# Mutating an antibody Fv against a Neisseria YcbK family protein

The target is a YcbK family protein from Neisseria, possibly just one domain of it.

Target sequence: MSIYRPVSRERKNIKFFADGQYIQEGYKALCWMMRDVVDNHQMHAININLINLLFAQQQYLRDLGRPNPELVLHSGFRTRRHNDSLEGAAKNSQHLSGNAGDFHIERASLSELAALARRFRVGGIGIYPTFIHNDIGVYREWRK

Starting antibody Fv: VH: EVQLVESGGGLVQPGGSLRLSCAASGFSVLLKMIHWVRQAPGKGLEWVGWIFTFFGRTDYADSVKGRFTISADTSKNTAYLQMNSLRAEDTAVYYCARDTLLALYWGQGTLVTVSS VL: DIQMTQSPSSLSASVGDRVTITCRASQDIEKFLAWYQQKPGKAPKLLIYSASTLQSGVPSRFSGSGSGTDFTLTISSLQPEDFATYYCQQAFDLPLTFGQGTKVEIK

Here is the predicted structure of the unmutated complex.
Amino acid sequence: MSIYRPVSRERKNIKFFADGQYIQEGYKALCWMMRDVVDNHQMHAININLINLLFAQQQYLRDLGRPNPELVLHSGFRTRRHNDSLEGAAKNSQHLSGNAGDFHIERASLSELAALARRFRVGGIGIYPTFIHNDIGVYREWRK
Amino acid sequence: EVQLVESGGGLVQPGGSLRLSCAASGFSVLLKMIHWVRQAPGKGLEWVGWIFTFFGRTDYADSVKGRFTISADTSKNTAYLQMNSLRAEDTAVYYCARDTLLALYWGQGTLVTVSS
Amino acid sequence: DIQMTQSPSSLSASVGDRVTITCRASQDIEKFLAWYQQKPGKAPKLLIYSASTLQSGVPSRFSGSGSGTDFTLTISSLQPEDFATYYCQQAFDLPLTFGQGTKVEIK
């Protein structure tokens, strides 16, 4: 999984699944990449279904011939303290439990990423000016 | 080269069952959405259902819900359409199609005829 | 479900004519629209995706336009091999839905 975190300037390509099995070191590395950088690098277990959802976005684009579909992660896990400090953030945000990611992919439009999420039909889809929110909660869609 | 080949069509009596296969080559079905679309003789295109094996997701048109089941065997790189309780109105050419998000890429189709 | 209304249902035209087929969505589908050509006994063939992007290998006489709810397929100079039925399909959301088709007949 190719992932870049702008707020920490970390860029990694993490193998988390191979030979029909999940790789613990890869999973832990993804949990680190998706940590709350803003709130003292607090980590949380990231739901494997979220990781699979984000990876599916990348792999679908790669198989369509989009080179280097790096996932630029704007936000992953958020602590309660951090989430409560954000104007407009939901009180019971899926980010609080490692169930959500805010991202974009340079080689895809936000409309294309929203359409992929609609096809996958897994959880919430938030369409923002510079990123897409995906989560593994109740299937729902909104725009800001 | 990306290719889809449907098979398993034929003549079946009303109330009968039939299983169609969609063999894929040039890509893996594991990370792809595969649709089934049918076309009755002289009629337009009707979406039947889809599968995305990565999340174990399927969905169906209301006209076939409860009677048809879509599955996949990733080890054989093949999707399946199990058709039960077949009716005369199910007579059609059945296509499987790879969903690229922007468009469908179609197999050649297989004919199912439901008749006494 | 997103309903796709296609018109006309059929038309007759001469070789060299400009042919226009329209497709209307029941809701905003942005540019998530594809056009297919189908000849008798054959599978549908992709002509245009994303409303206006021509599929590789498709002649440049085919073009698409539109966004939102109203879309157009144009054949700038009809050729004998363009005798077929044409379908639009929305790619915005499930279930994927199709227009009723437009049969193009050569006079």
């Amino acid at each position: 999984m190719s992932i870049y975190r702008p707020v920490s300037r970390e860029r990694k390509n993490i193998k988390f699944f191979a030979d029909g099995q999940y790789i613990q070191e890869g999973y832990k590395a993804l949990c680190w990449m998706m940590r709350d950088v803003v709130d003292n690098h607090q980590m949380h277990a990231i739901n494997i279904n979220l990781i699979n959802l984000l990876f599916a976005q990348q792999q679908y684009l790669r198989d369509l011939g989009r080179p280097n579909p790096e996932l630029v992660l704007h936000s992953g896990f958020r602590t309660r303290r951090h989430n409560d400090s954000l104007e407009g953030a939901a009180k019971n945000s899926q980010h609080l439990s490692g169930n959500a990611g805010d991202f974009h992919i340079e080689r895809a439009s936000l409309s294309e990423l929203a359409a992929l999420a609609r096809r996958f039909r897994v959880g919430g889809i938030g369409i923002y000016p510079t990123f897409i929110h995906n989560d593994i909660g109740v299937y729902r869609e909104w725009r800001k | 080269e990306v290719q889809l080949v449907e098979s398993g069509g034929g003549l079946v009596q009303p109330g009968g069952s039939l299983r169609l296969s969609c063999a894929a080559s040039g890509f893996s079905v594991l990370l792809k959405m595969i649709h089934w679309v049918r076309q009755a003789p002289g009629k337009g295109l009707e979406w039947v259902g889809w599968i995305f094996t990565f999340f174990g997701r399927t969905d169906y048109a209301d006209s076939v819900k409860g009677r048809f089941t879509i599955s996949a065997d990733t080890s054989k790189n093949t999707a399946y359409l199990q058709m039960n309780s077949l009716r005369a109105e199910d007579t059609a050419v059945y296509y499987c199609a790879r969903d690229t998000l922007l468009a469908l890429y179609w197999g050649q189709g297989t004919l199912v005829t439901v008749s006494s | 479900d997103i309903q796709m209304t296609q018109s006309p249902s059929s038309l007759s035209a001469s070789v060299g004519d400009r042919v226009t087929i329209t497709c209307r969505a029941s809701q905003d589908i942005e540019k998530f629209l594809a056009w297919y050509q189908q000849k008798p006994g054959k599978a549908p063939k992709l002509l245009i995706y994303s409303a206006s992007t021509l599929q590789s290998g498709v002649p440049s006489r085919f073009s698409g336009s539109g966004s939102g709810t109203d879309f157009t397929l144009t054949i700038s100079s009809l050729q004998p091999e363009d005798f077929a039925t044409y379908y639009c399909q929305q790619a915005f959301d499930l279930p994927l839905t199709f227009g009723q088709g437009t049969k193009v007949e050569i006079k």

The site is mostly helical, spanning roughly I48 to L64 and S111 to F120, with neighboring loop residues such as R121 and V122. Antibody residues carry H: for heavy or L: for light and are numbered sequentially along each chain; target residues have no prefix.

Nothing here is measured: every structure and outcome is a computational prediction. Each variant is built on, and compared with, the working design, meaning the best one so far.

## 1. H:F55→L and H:R57→N

With H:F55→L and H:R57→N, predicted binding is improved. In CDR-H2, the leucine still rests against N52, L53 and F120, while the asparagine hydrogen bonds to the F120 backbone, which the arginine only grazed. Removing a positive charge near R121 may also help. Both mutations enter the working design.

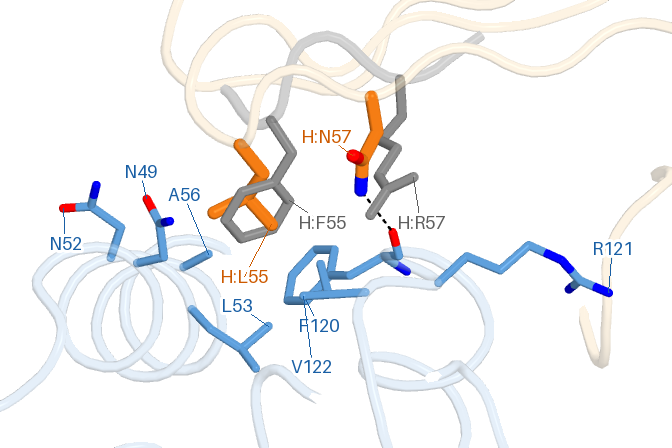
H:F55→L and H:R57→N near N52, L53, F120 and R121, with old side chains gray, new ones orange and target residues blue. In every panel, a dashed line is a polar contact in that particular model; the text follows the consensus of the predictions, so the two can differ.

## 2. H:D59→E and H:D99→W

The pair H:D59→E and H:D99→W comes out far behind in the prediction, with no reliable binding pose. H:D59 hardly reaches the target, but H:D99 in CDR-H3 forms a salt bridge with R119. Tryptophan cannot supply that charge, making it the likelier culprit.

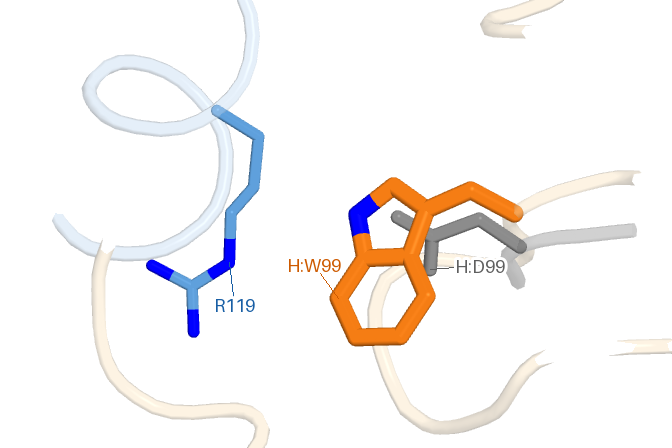
H:D99→W shown with R119.

## 3. H:K32→Y and H:D99→Y

Combining H:K32→Y with H:D99→Y gives a much poorer predicted binder. The tyrosines hydrogen bond to D63 and R119 respectively, but each replaces a salt bridge. Neutral hydrogen bonds may be inadequate compensation at one or both positions.

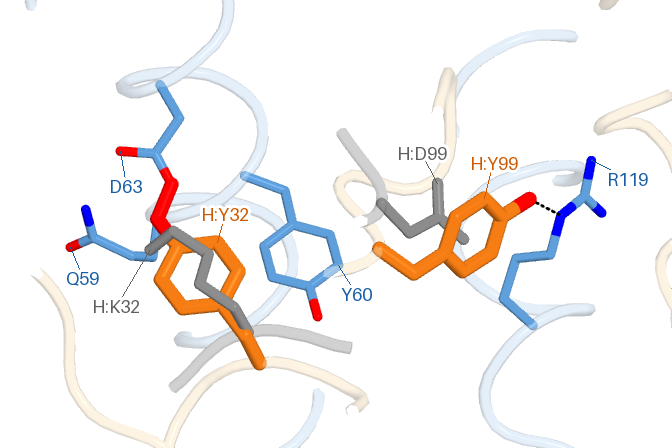
H:K32→Y and H:D99→Y with Q59, Y60, D63 and R119.

## 4. H:F52→K and L:D93→E

After H:F52→K and L:D93→E, predicted affinity is much lower. H:F52 lies against A56, Y60 and F120; lysine keeps only F120 and brings charge into a largely hydrophobic patch. The light-chain glutamate loses the aspartate's salt bridge to R121, and the pose shifts.

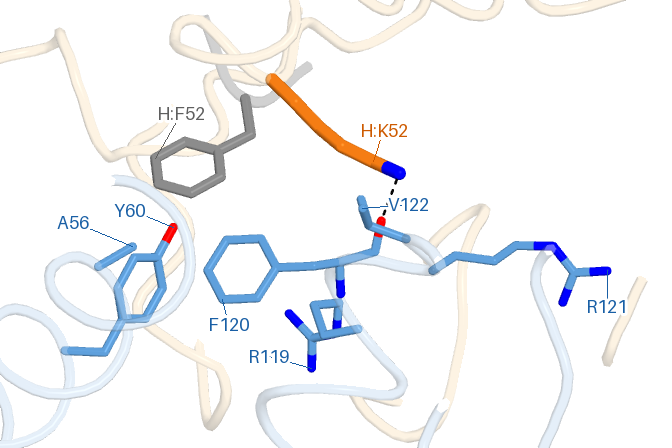
H:F52→K with A56, Y60 and F120.

## 5. H:W50→V, H:D99→W and L:L94→E

The variant carrying H:W50→V, H:D99→W and L:L94→E scores far below the working design. It has no dependable pose to interpret, but the original residues cover F120 (H:W50) and R119 (H:D99 and L:L94), so the mutations all disturb one small area.

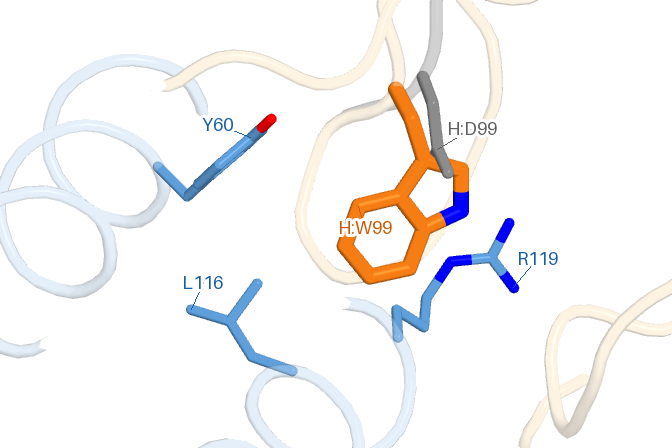
H:D99→W with Y60, L116 and R119.

## 6. H:D59→E and H:D99→F

With H:D59→E and H:D99→F, predicted binding is sharply reduced. Again the complex cannot be placed with confidence. A smaller aromatic still offers R119 no counter-charge, although the effect of H:D59→E is not separated out.

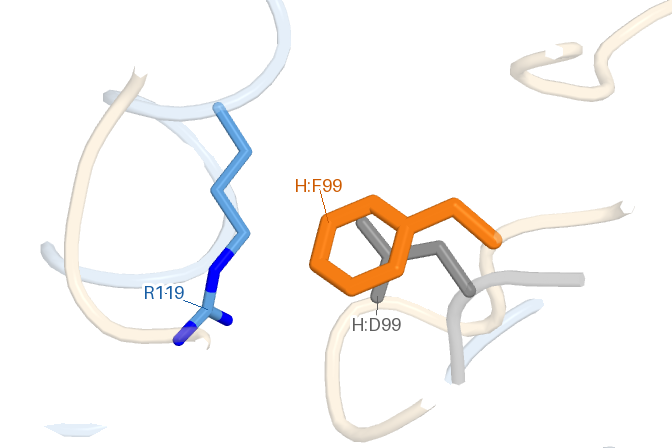
H:D99→F shown with R119.

## 7. H:K32→R and H:L102→Y

Together, H:K32→R and H:L102→Y come out ahead in the prediction. The CDR-H1 arginine preserves the salt bridge to D63. The CDR-H3 tyrosine keeps leucine's contact with L64 and also reaches E112 with a hydrogen bond, a plausible source of the gain. Both are carried forward.

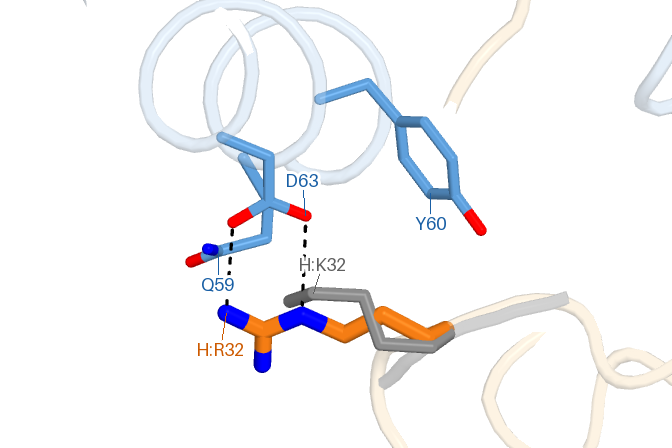
H:K32→R with Q59, Y60 and D63.

## 8. H:L31→Y, H:L101→R and H:Y102→I

Introducing H:L31→Y, H:L101→R and H:Y102→I makes predicted affinity far lower. H:Y31 gains extensive contact around N52 and F55. However, arginine replaces a leucine nestled against A115 and L116, putting positive charge beside R119, and isoleucine loses the E112 hydrogen bond. Charge repulsion may outweigh the added packing.

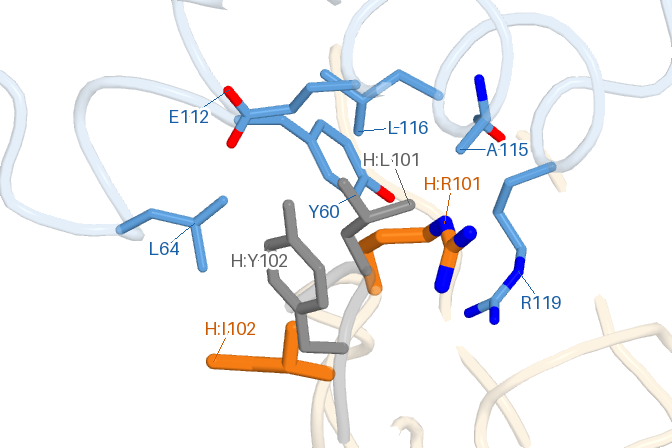
H:L101→R and H:Y102→I with L64, E112, A115, L116 and R119.

## 9. H:F54→P, H:L55→V and L:D93→E

The combination of H:F54→P, H:L55→V and L:D93→E is a poorer predicted binder. Proline gives up F17 and F55 on the target, and valine no longer reaches L53, A56 or F120. Glutamate again misses R121. Thinner hydrophobic packing and the lost salt bridge could both contribute.

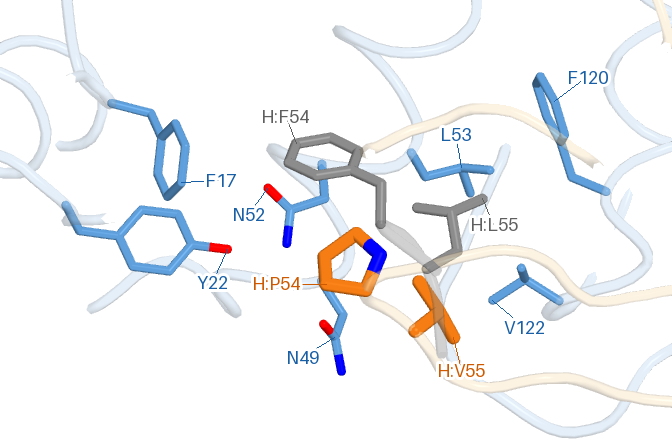
H:F54→P and H:L55→V with F17, N52, L53, F120 and V122.

## 10. H:R32→V and H:F54→Q

With H:R32→V and H:F54→Q, predicted binding is essentially unchanged, so neither is kept. Valine trades the D63 salt bridge for packing against Y60 and D63, while glutamine touches A56 in place of F17, N52 and F55. Both positions appear fairly tolerant.

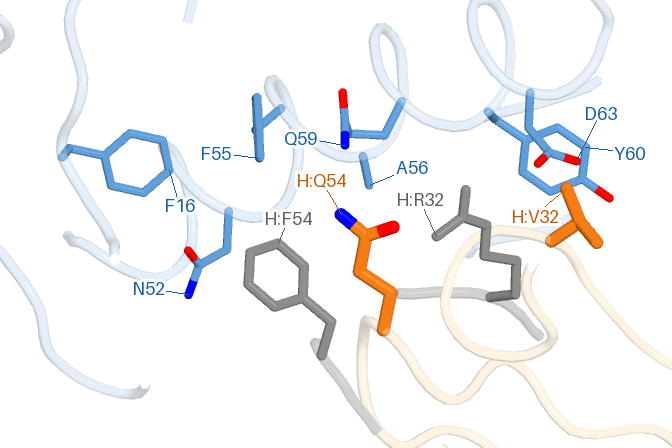
H:R32→V and H:F54→Q with N52, F55, A56, Y60 and D63.

## 11. H:R32→N and L:F32→M

The pairing of H:R32→N and L:F32→M scores about level with the working design, which stays. Methionine covers A115 as phenylalanine does. D63 loses its salt bridges to H:R32 and H:R98 at little net cost, suggesting they are dispensable.

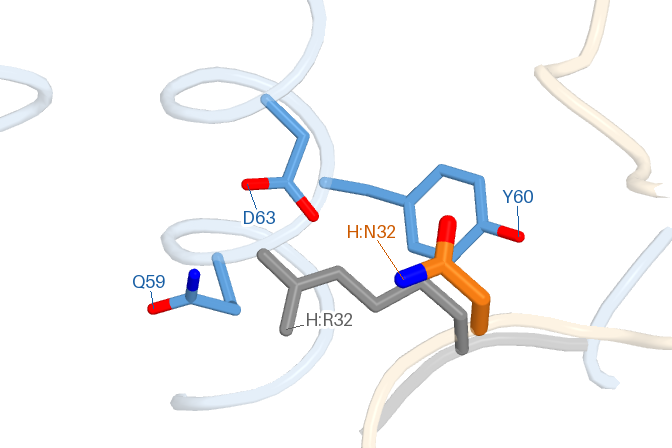
H:R32→N with Q59, Y60 and D63.

## 12. H:R32→K and L:A91→E

For H:R32→K with L:A91→E, predicted affinity is lower. Lysine still pairs with D63, and the CDR-L3 glutamate adds a salt bridge to R119 while keeping its backbone hydrogen bond. These contacts do not explain the decline.

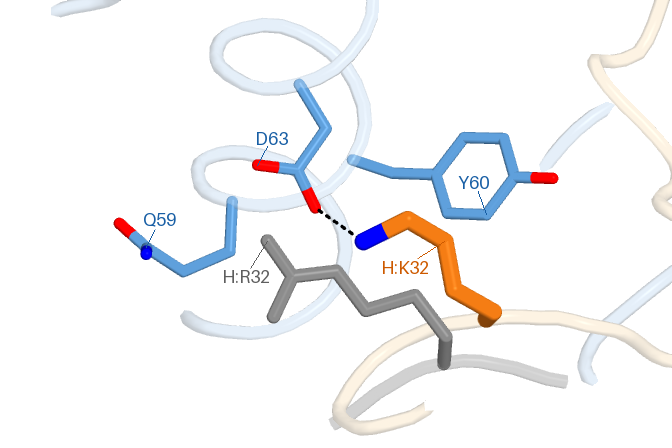
H:R32→K with Q59, Y60 and D63.

## 13. H:D99→E and L:E30→S

Making H:D99→E and L:E30→S leaves the variant far behind in the prediction. Glutamate retains the R119 salt bridge, but H:L101 loses its backbone hydrogen bond to R119, perhaps because the longer acid displaces the loop. Serine also drops the hydrogen bond to S111, so the cause remains uncertain.

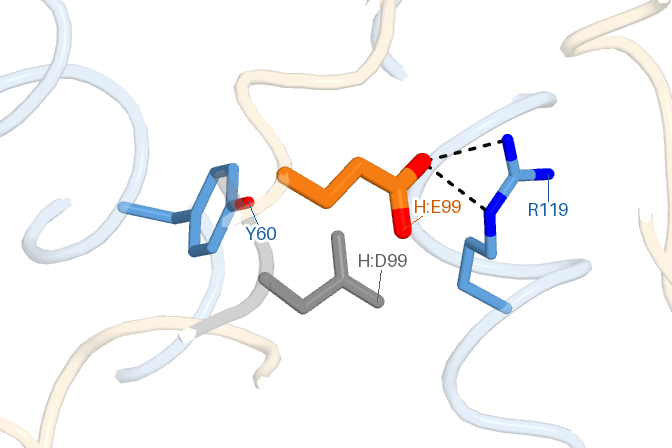
H:D99→E with Y60 and R119.

## 14. H:F54→L, L:D93→N and L:L96→D

With H:F54→L, L:D93→N and L:L96→D, predicted affinity barely moves, and none is adopted. Leucine settles against N49, N52 and L53. Asparagine forfeits the R121 salt bridge, while the new aspartate forms one with R119, which it may gain in exchange.

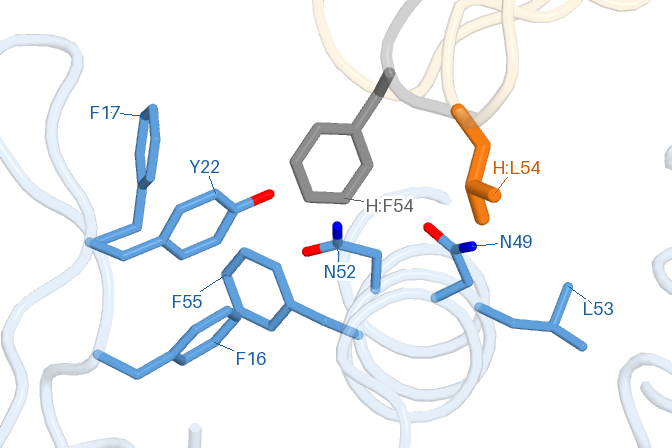
H:F54→L with F17, N49, N52, L53 and F55.

## 15. L:F32→Y and L:L94→Y

The mutations L:F32→Y and L:L94→Y leave predicted binding about the same, so the working design stands. L:Y32 stays on A115, and L:Y94 adds R121 contact and a hydrogen bond to the R119 backbone. Losses elsewhere, including the L:E30 bond to S111, may cancel these gains.

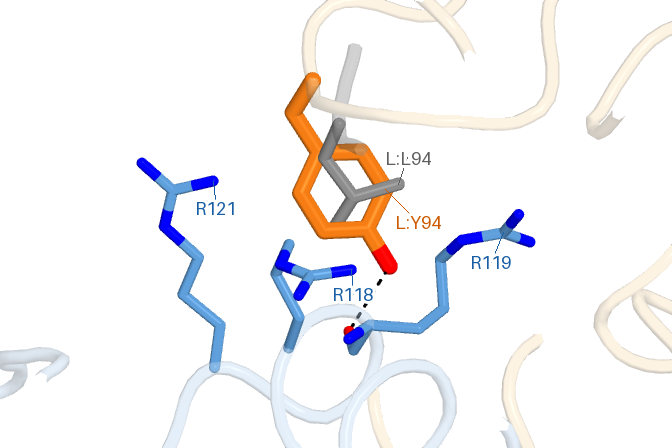
L:L94→Y with R118, R119 and R121.

## 16. H:M33→V, H:F54→Y and H:Y102→Q

The variant with H:M33→V, H:F54→Y and H:Y102→Q is a better predicted binder. Tyrosine leaves F17 and F55 and hydrogen bonds to N49 and N52, a natural match for those amides. Valine keeps R119 contact and the backbone bond to Y60 but releases F120; glutamine keeps L64 but loses E112. The new hydrogen bonds may drive the gain, though no mutation is tested alone. All three are kept.

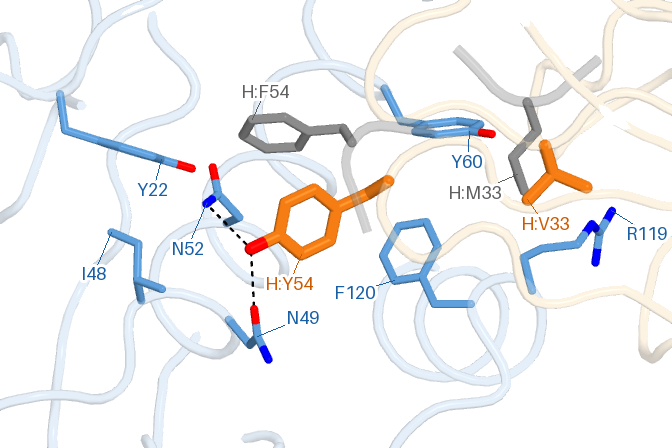
H:M33→V and H:F54→Y with N49, N52, Y60, R119 and F120.

## What the predictions favor

Variant 16 is the best overall, far ahead of the start in the prediction and with a confidently modelled interface. It carries H:K32→R, H:M33→V, H:F54→Y, H:F55→L, H:R57→N and H:L102→Q.

Final design: VH: EVQLVESGGGLVQPGGSLRLSCAASGFSVLLRVIHWVRQAPGKGLEWVGWIFTYLGNTDYADSVKGRFTISADTSKNTAYLQMNSLRAEDTAVYYCARDTLQALYWGQGTLVTVSS VL: DIQMTQSPSSLSASVGDRVTITCRASQDIEKFLAWYQQKPGKAPKLLIYSASTLQSGVPSRFSGSGSGTDFTLTISSLQPEDFATYYCQQAFDLPLTFGQGTKVEIK

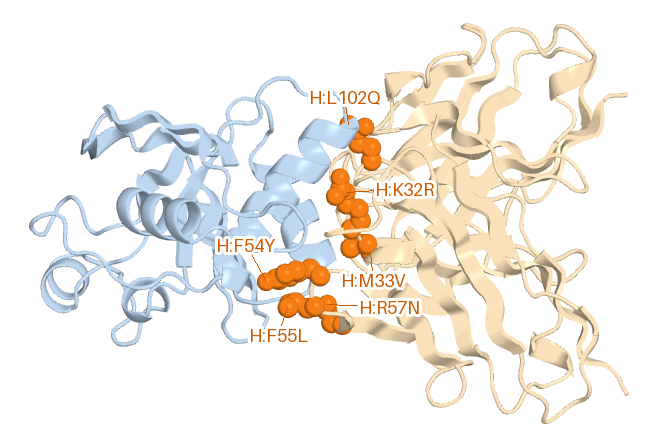
The final complex, with the target pale blue, the antibody pale orange and side chains that differ from the start as orange spheres.

Since mutations always come in groups, individual preferences are inferences. The interface centers on R119, held by the H:D99 salt bridge and backbone hydrogen bonds from H:L101 and L:A91. The predictions favor keeping that aspartate: every variant replacing it, even with glutamate, falls far behind.

Around it, they favor hydrophobic side chains: H:F52 on L53 and F120, H:L55 by V122, and H:L101 on A115 and L116. At the edges they favor neutral hydrogen bonders, with H:Y54 facing N49 and N52 and H:N57 facing the F120 backbone. H:32 and L:32 accept several side chains, and H:102 touches L64 with either tyrosine or glutamine.

The changes to avoid are positive charge at H:52 or H:101, aromatics at H:99, and lengthening L:D93 to glutamate, which loses R121. Extra salt bridges to R119 bring no net predicted gain in the combinations tried.